Researcher: The target is the bacterial flagellar protein FliJ: MKRFQFKLQKLLDLREAKEKEIKNELMKVLSEQNRERNFQHELNEKIAEYEGKLSEMQKKGVFNPAEAMAILRFADVSRNAIVASEKRVQALEPEVQRIRERLVVASREKKVVEKLKERKLDEYNYELNREISKENDDMNQKIYHKKIM

The starting binder is an antibody Fv: VH: EVQLLESGGGLVQPGGSLRLSCAASGFTFSSYDMSWVRQAPGKGLEWVSSIDKYGLMTYYADSVKGRFTISRDNSKNTLYLQMNSLRAEDTAVYYCARIDTSYGYYYAYMDVWGQGTTVTVSS VL: QAVLTQPASLSASPGASASLTCTLRSGIKVSGRTIYWYQQKPGSPPQYLLRYVSDSDKQQGSGVPSRFSGSKDASANAGILLISGLQSEDEADYYCMIKSGNDWVFGGGTKLTVL

Modelled complex:
């Protein structure tokens, strides 16, 4: 009995490659969103640090107007940068969803061929087991006929 | 009800391998980032690894980089942790945890935890 | 040097208050950081309690009693979990956590005993 060979293996390979290509596209956009989120996190930490400095200046009564104004200006600029960064993250979201939709399609198309391969393998295993059972039955019949004869 | 159920723990010799699984139910698994956190006997919590909802962005603690691989199969609602080159210090209860981002990514946190599966690495 | 340091144990009487500290390593300022708190009872997985950045930026976990609250001590570079009106069921291990980039960093935990 021949070894299992899947006639559409090249098609399956092509669909696996297409799925991987789309996954790589998606990863690039997700990485860009992650970089923006890390930038926002760093700025929020700096804003809180500098506003804490301003609060301490006010408590101690040693108030430097130039330093206070610099802190307030930094916080304003940084908050605007955080807002702009979040807009960039959200602007990427439609692209993420479009690539995700393409990935669903590519994965489904791959799965159709995978399931066909599974059925062909099941058919092959059924024929293999049937061949083994037939061989055993033929052997038993030959042994029985020898005893009678 | 939201549930996470870990399995695949056991006794293994140093240098060996194990694959942990976490079966998710009661929620849309593909909408959530996921994580593994471990706890050595009598010790505190240690984050091990996390993976985004698409299964593409992965992160690891320095202590496990190069040895552990996190993955997920959204069609089976299952999270995996492949652990290779295991060491005695990897002995712990391993928890599967869901990451909630409903308050935005900046405030992401681990909201639902499994019961854990025990990994013992011993000669 | 540990990123987050918590005292190993703390005891308090029923009805009293407990103040659990989470001190950040030198070089990491508590100001602006989100401090996450988790409770773990023996034989159980951790449960999320709350997060705290400031009085205007905080969130209580679902079903977590209001007697649990967060604060910070900037001079000690520490996050604080305050548990008021202590009950026997508050006896547990308590962990703080911060995020550093894409990493999740837990403290060593504090065992709270309610005597």

Where do they meet?

Modeller: Along a helical face of FliJ. I label binder residues HC or LC for heavy or light chain, numbered sequentially along each, and leave target residues unlabelled. HC Y54, HC L56 and HC M57 in CDR-H2 gather around L30. HC Y105 and HC Y106 in CDR-H3 lie along R37, H41 and N44, and LC R33 in CDR-L1 pairs with E45. All structures and binding outcomes here are computed predictions, not laboratory measurements.

Researcher: HC M57 rests against L30 and S31. Is the binder predicted to be worse after HC M57L than the starting design?

Modeller: No, it is predicted to bind far better, and this candidate becomes the parent, the design that further changes build on. Leucine keeps the same partners, while LC N102 gains hydrogen bonds to N34 and N38. A less flexible hydrophobic side chain may seat the Fv so that those bonds can form.

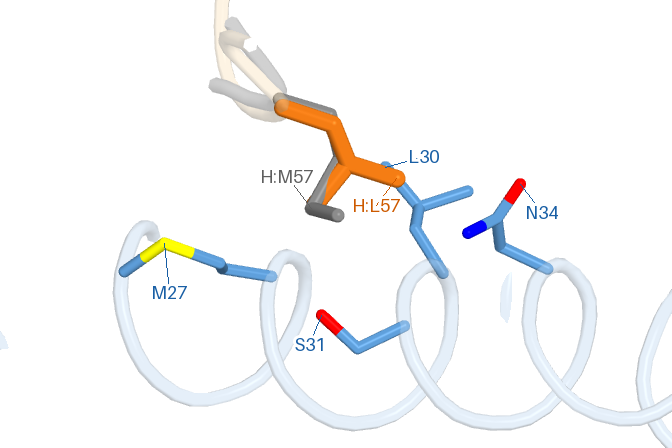
HC M57L, with the old side chain in gray, the new one in orange and target residues M27, L30, S31 and N34 in blue. These views use one predicted model apiece and draw its polar contacts as dashes; the description keeps to bonds found in a majority of the models.

Researcher: HC Y54 lies against L30 and R100. Where does HC Y54R stand relative to the parent?

Modeller: Far behind in predicted binding, with no dependable pose. The ring probably suits leucine and the long side chain of R100, whereas arginine brings a positive charge toward another.

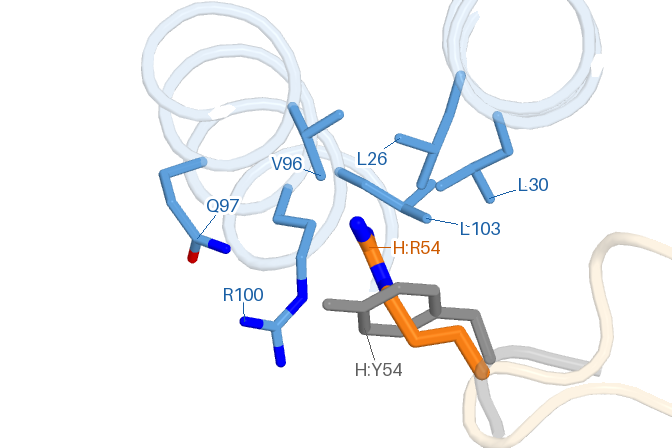
HC Y54R laid onto the parent's pose, near target L26, L30, V96 and R100.

Researcher: HC Y59, also in CDR-H2, hydrogen-bonds to N34. Would you expect HC Y59N to loosen the binder's hold?

Modeller: Yes, the predicted hold loosens greatly, and the binder's placement becomes uncertain. Asparagine can form hydrogen bonds too, but is probably too short to reach where the tyrosine hydroxyl does.

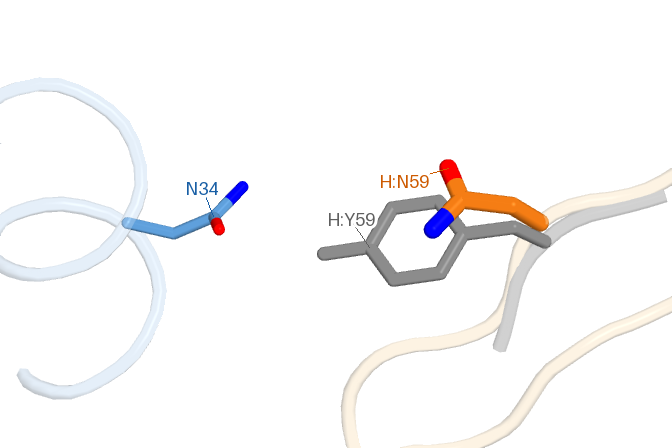
HC Y59N beside target N34.

Researcher: LC K99 in CDR-L3 only grazes N38 and H41. True or false: LC K99N is predicted to bind less tightly than the parent.

Modeller: True, far less tightly in the prediction. Asparagine makes no consistent target contact, LC N102 loses its bonds to N34 and N38, and HC L57 leaves S31. The lysine may help position its loop despite touching little itself.

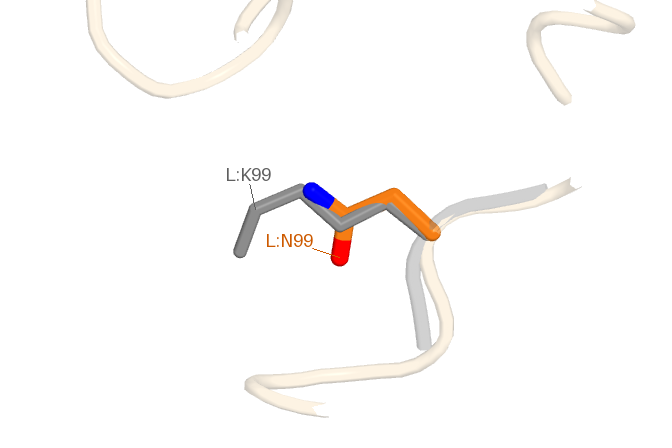
LC K99N, with the parent laid onto the new pose and no target residue close enough to draw.

Researcher: LC G32 in CDR-L1 sits just within reach of E45, A48 and E49. Does LC G32N make a worse binder than the parent?

Modeller: Yes, it is predicted to bind far worse, and no reliable arrangement emerges. There may be no room for a side chain so near the helix, or the loop may need a backbone bend that glycine allows.

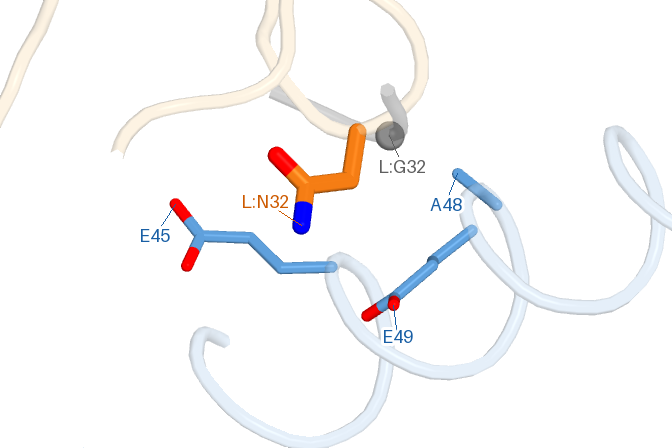
LC G32N with target E45, A48 and E49.

Researcher: LC G101 in CDR-L3 brushes N38. Where does LC G101N stand against the parent?

Modeller: Its computed binding falls far behind, and the pose is too uncertain to read contacts from. My inference is that glycine permits the turn that presents neighbouring LC N102 to the target.

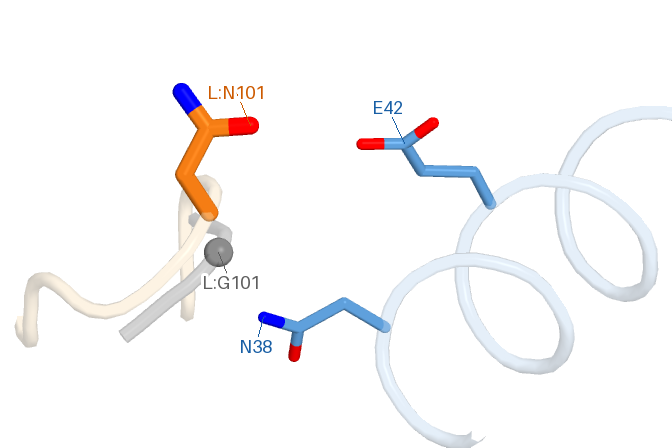
LC G101N laid onto the parent's pose, near target N38 and E42.

Researcher: LC R33 lies against E45 and forms a salt bridge with it. Would you expect LC R33K to loosen the hold?

Modeller: No, the predicted hold tightens, so the change joins HC M57L in the parent. Lysine keeps both the packing and the salt bridge. Its smaller charged group may fit more easily, but the contacts themselves do not explain the gain.

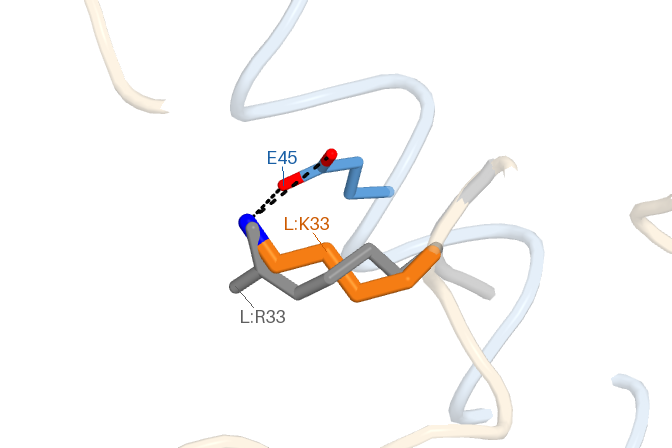
LC R33K beside target E45.

Researcher: HC L56 covers K23, L26 and L30. True or false: HC L56W is expected to bind less tightly than this parent.

Modeller: True, predicted binding is much weaker. Tryptophan keeps those partners and adds M27 and L103, while HC Y54 gains a hydrogen bond to E93. These additions do not account for the loss, though the bulky ring might strain the loop's fit.

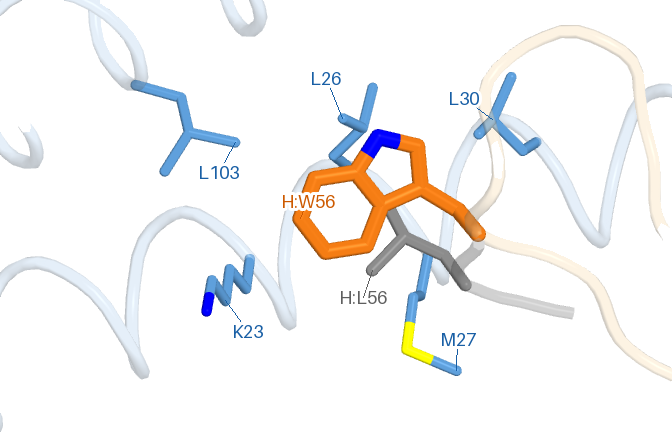
HC L56W among target K23, L26, M27, L30 and L103.

Researcher: Back at LC G32, with its faint contact to E45, A48 and E49, is the binder worse than the parent after LC G32F?

Modeller: Yes, far worse by prediction, with no trustworthy pose. Polar asparagine and aromatic phenylalanine fare alike here, which suggests that space or backbone shape matters more than polarity.

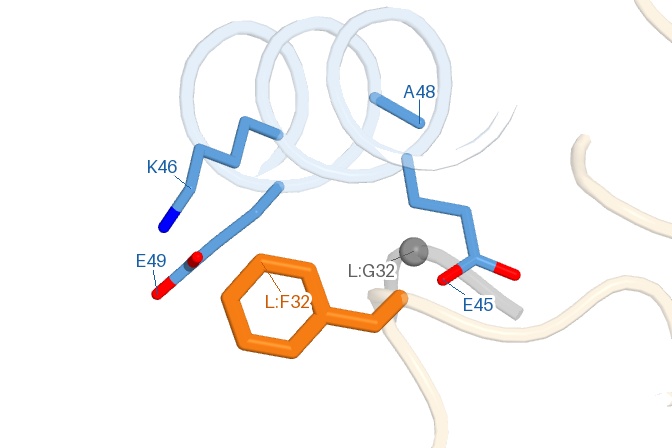
LC G32F with target E45, K46, A48 and E49.

Researcher: HC Y106 leans on H41 and N44. Where does HC Y106G stand relative to the parent?

Modeller: Ahead in predicted binding, and the change is carried forward. Glycine only skims R37 and H41, but HC Y105 moves off R37 to lie against Q40 and I82, and its backbone hydrogen-bonds to the backbone of H41. Removing one ring plausibly gives the loop the freedom to seat its neighbour better.

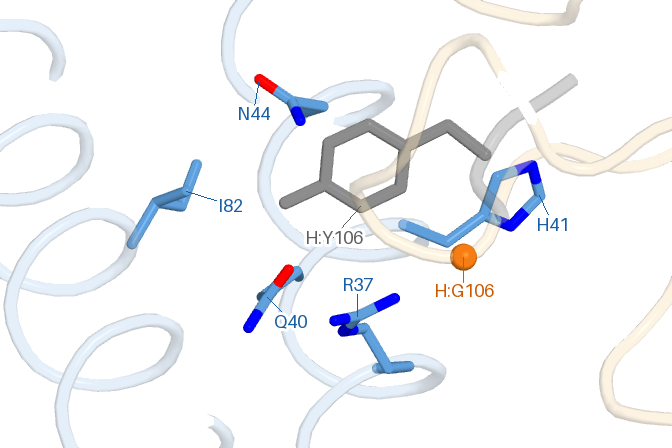
HC Y106G with target R37, Q40, H41, N44 and I82.

Researcher: LC N102 hydrogen-bonds to N34 and N38. Would you expect LC N102P to loosen the new parent's hold?

Modeller: Yes, the modelled hold loosens sharply. Proline has no lasting target contact. HC Y105 also returns to R37, giving up Q40, I82 and its bond to H41, although the HC G106 backbone now bonds to H41. Proline lacks the side-chain amide that pairs with the target's asparagines, and its rigid ring may also distort the loop.

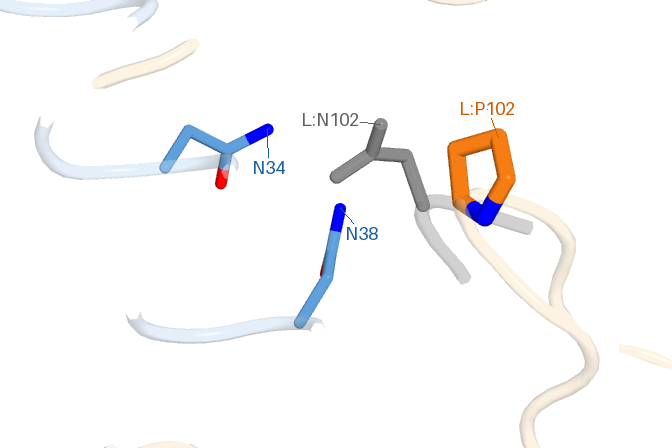
LC N102P beside target N34 and N38.

Researcher: HC L57 sits against L30 and S31. True or false: HC L57V is predicted to bind less tightly than the parent.

Modeller: True, the predicted loss is large, and the complex has no well-defined arrangement. Valine is hydrophobic too, but it is shorter and branches next to the backbone, so it probably cannot fill the same space.

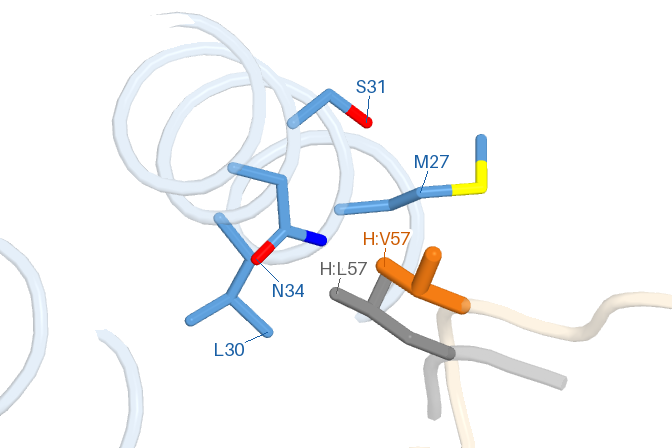
HC L57V with target M27, L30, S31 and N34.

Researcher: HC Y54 now contacts L30, V96 and R100. Does HC Y54E leave the binder worse than the parent?

Modeller: Yes, it is expected to bind far worse, and it cannot be placed with confidence. Glutamate could in principle pair with R100, yet neither charge does well at this position. That points to tyrosine's broad aromatic surface as the likely requirement.

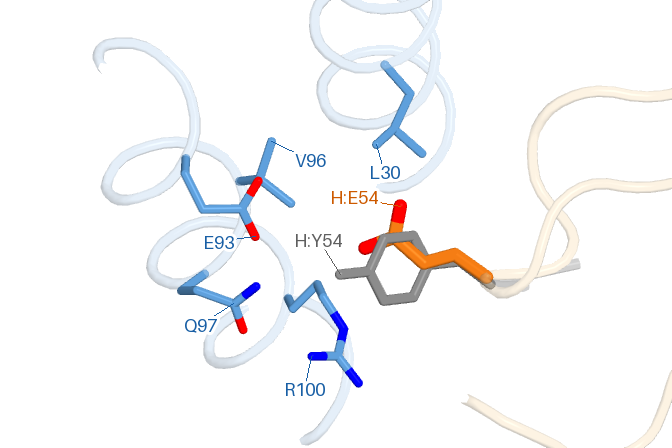
HC Y54E laid onto the parent's pose, near target L30, E93, V96 and R100.

Researcher: And HC L57Y, replacing the leucine that meets L30 and S31? Where does that candidate stand?

Modeller: Far behind the parent in modelled binding, without a credible pose. Tyrosine is probably too large. Since leucine also outranks methionine and valine, this spot appears to select for shape as well as hydrophobicity.

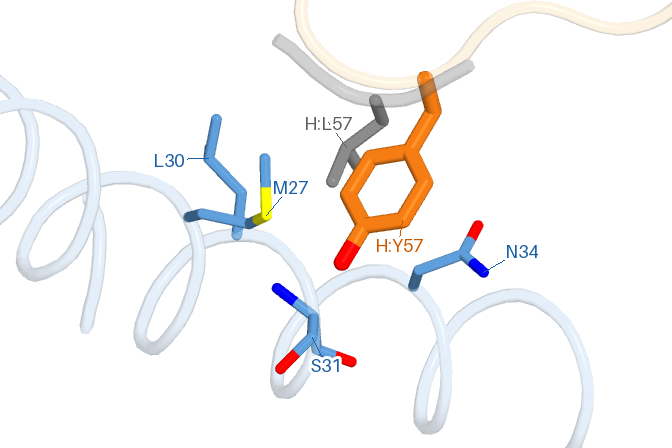
HC L57Y with target M27, L30, S31 and N34.

Researcher: LC V53 in CDR-L2 makes glancing contact with A48. Would you expect LC V53W to loosen the hold?

Modeller: Yes, the predicted hold is much looser than the parent's. Tryptophan spreads over N44, E45 and A48, and backbone hydrogen bonds appear from HC Y105 to Q40 and from LC T34 to E45. However, HC L57 loses S31, and HC Y107 loses N44. The large ring may gain its local contacts by tilting the Fv out of a better overall fit.

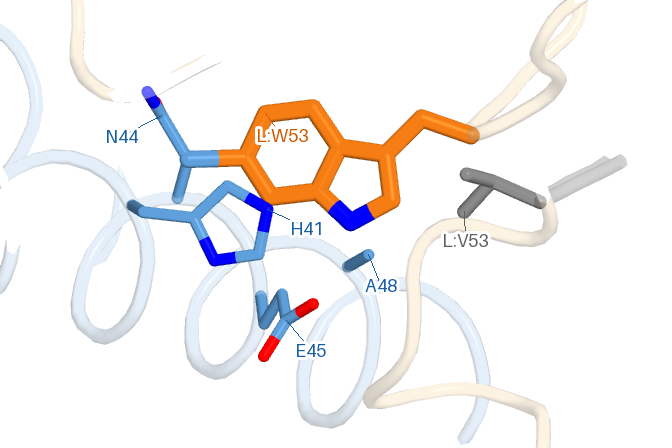
LC V53W with target H41, N44, E45 and A48.

Researcher: LC K29 in CDR-L1 rests on E49. True or false: LC K29S is predicted to bind less tightly than the parent.

Modeller: False; predicted binding is roughly equal, and the parent stays as it is. Serine hardly reaches E49, which suggests that the lysine's contact contributes little.

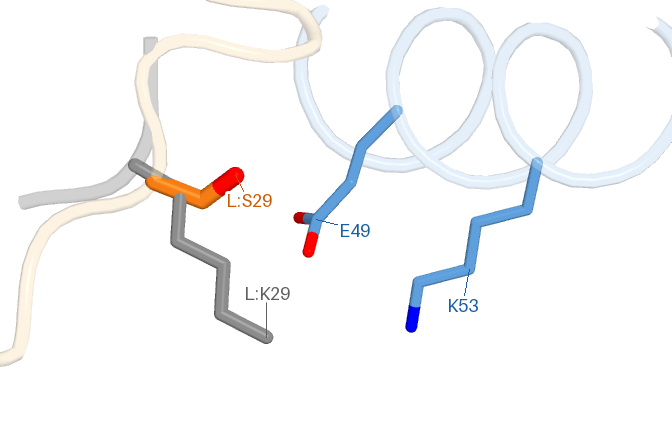
LC K29S near target E49 and K53.

Researcher: Which candidate ranks highest overall?

Modeller: The one with HC M57L + LC R33K + HC Y106G. It is predicted to bind far better than the start, and its interface is modelled with confidence.

Its sequence is: VH: EVQLLESGGGLVQPGGSLRLSCAASGFTFSSYDMSWVRQAPGKGLEWVSSIDKYGLLTYYADSVKGRFTISRDNSKNTLYLQMNSLRAEDTAVYYCARIDTSYGYGYAYMDVWGQGTTVTVSS VL: QAVLTQPASLSASPGASASLTCTLRSGIKVSGKTIYWYQQKPGSPPQYLLRYVSDSDKQQGSGVPSRFSGSKDASANAGILLISGLQSEDEADYYCMIKSGNDWVFGGGTKLTVL

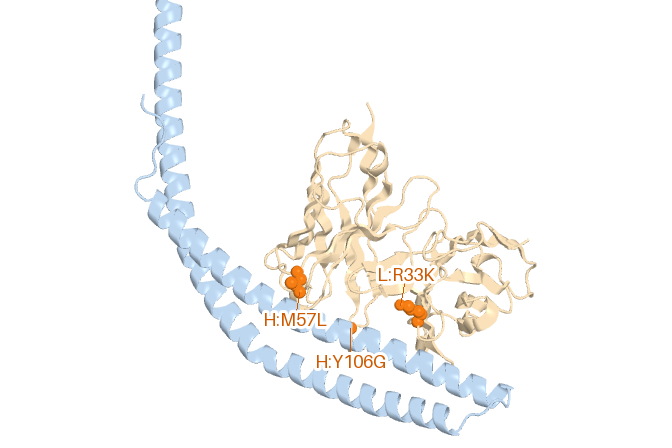
The whole final complex, with the target in pale blue, the binder in pale orange and side chains that differ from the start as orange spheres.

Researcher: What does this target want from a binder?

Modeller: Around L30, the predictions favor closely fitted hydrophobic side chains: an aromatic ring at HC Y54, also reaching V96 and R100, and leucines at HC L56 and HC L57. Further along the helix they favor hydrogen-bonding groups with enough reach, HC Y59 for N34 and LC N102 for N34 and N38, perhaps supported by LC K99.

In CDR-H3 they favor a flexible HC G106 between aromatic residues, with HC Y105 against Q40 and I82 and HC Y107 against H41 and N44. Opposite E45, they prefer lysine to arginine for the salt bridge at LC K33, while LC K29 tolerates serine.

They argue against charge at HC Y54, valine at HC L57, shortening HC Y59 or LC K99, proline at LC N102, and adding side chains at LC G32 or LC G101. They also disfavor large rings at HC L56, HC L57 and LC V53. On this surface, a side chain that touches more of the target can still weaken predicted binding.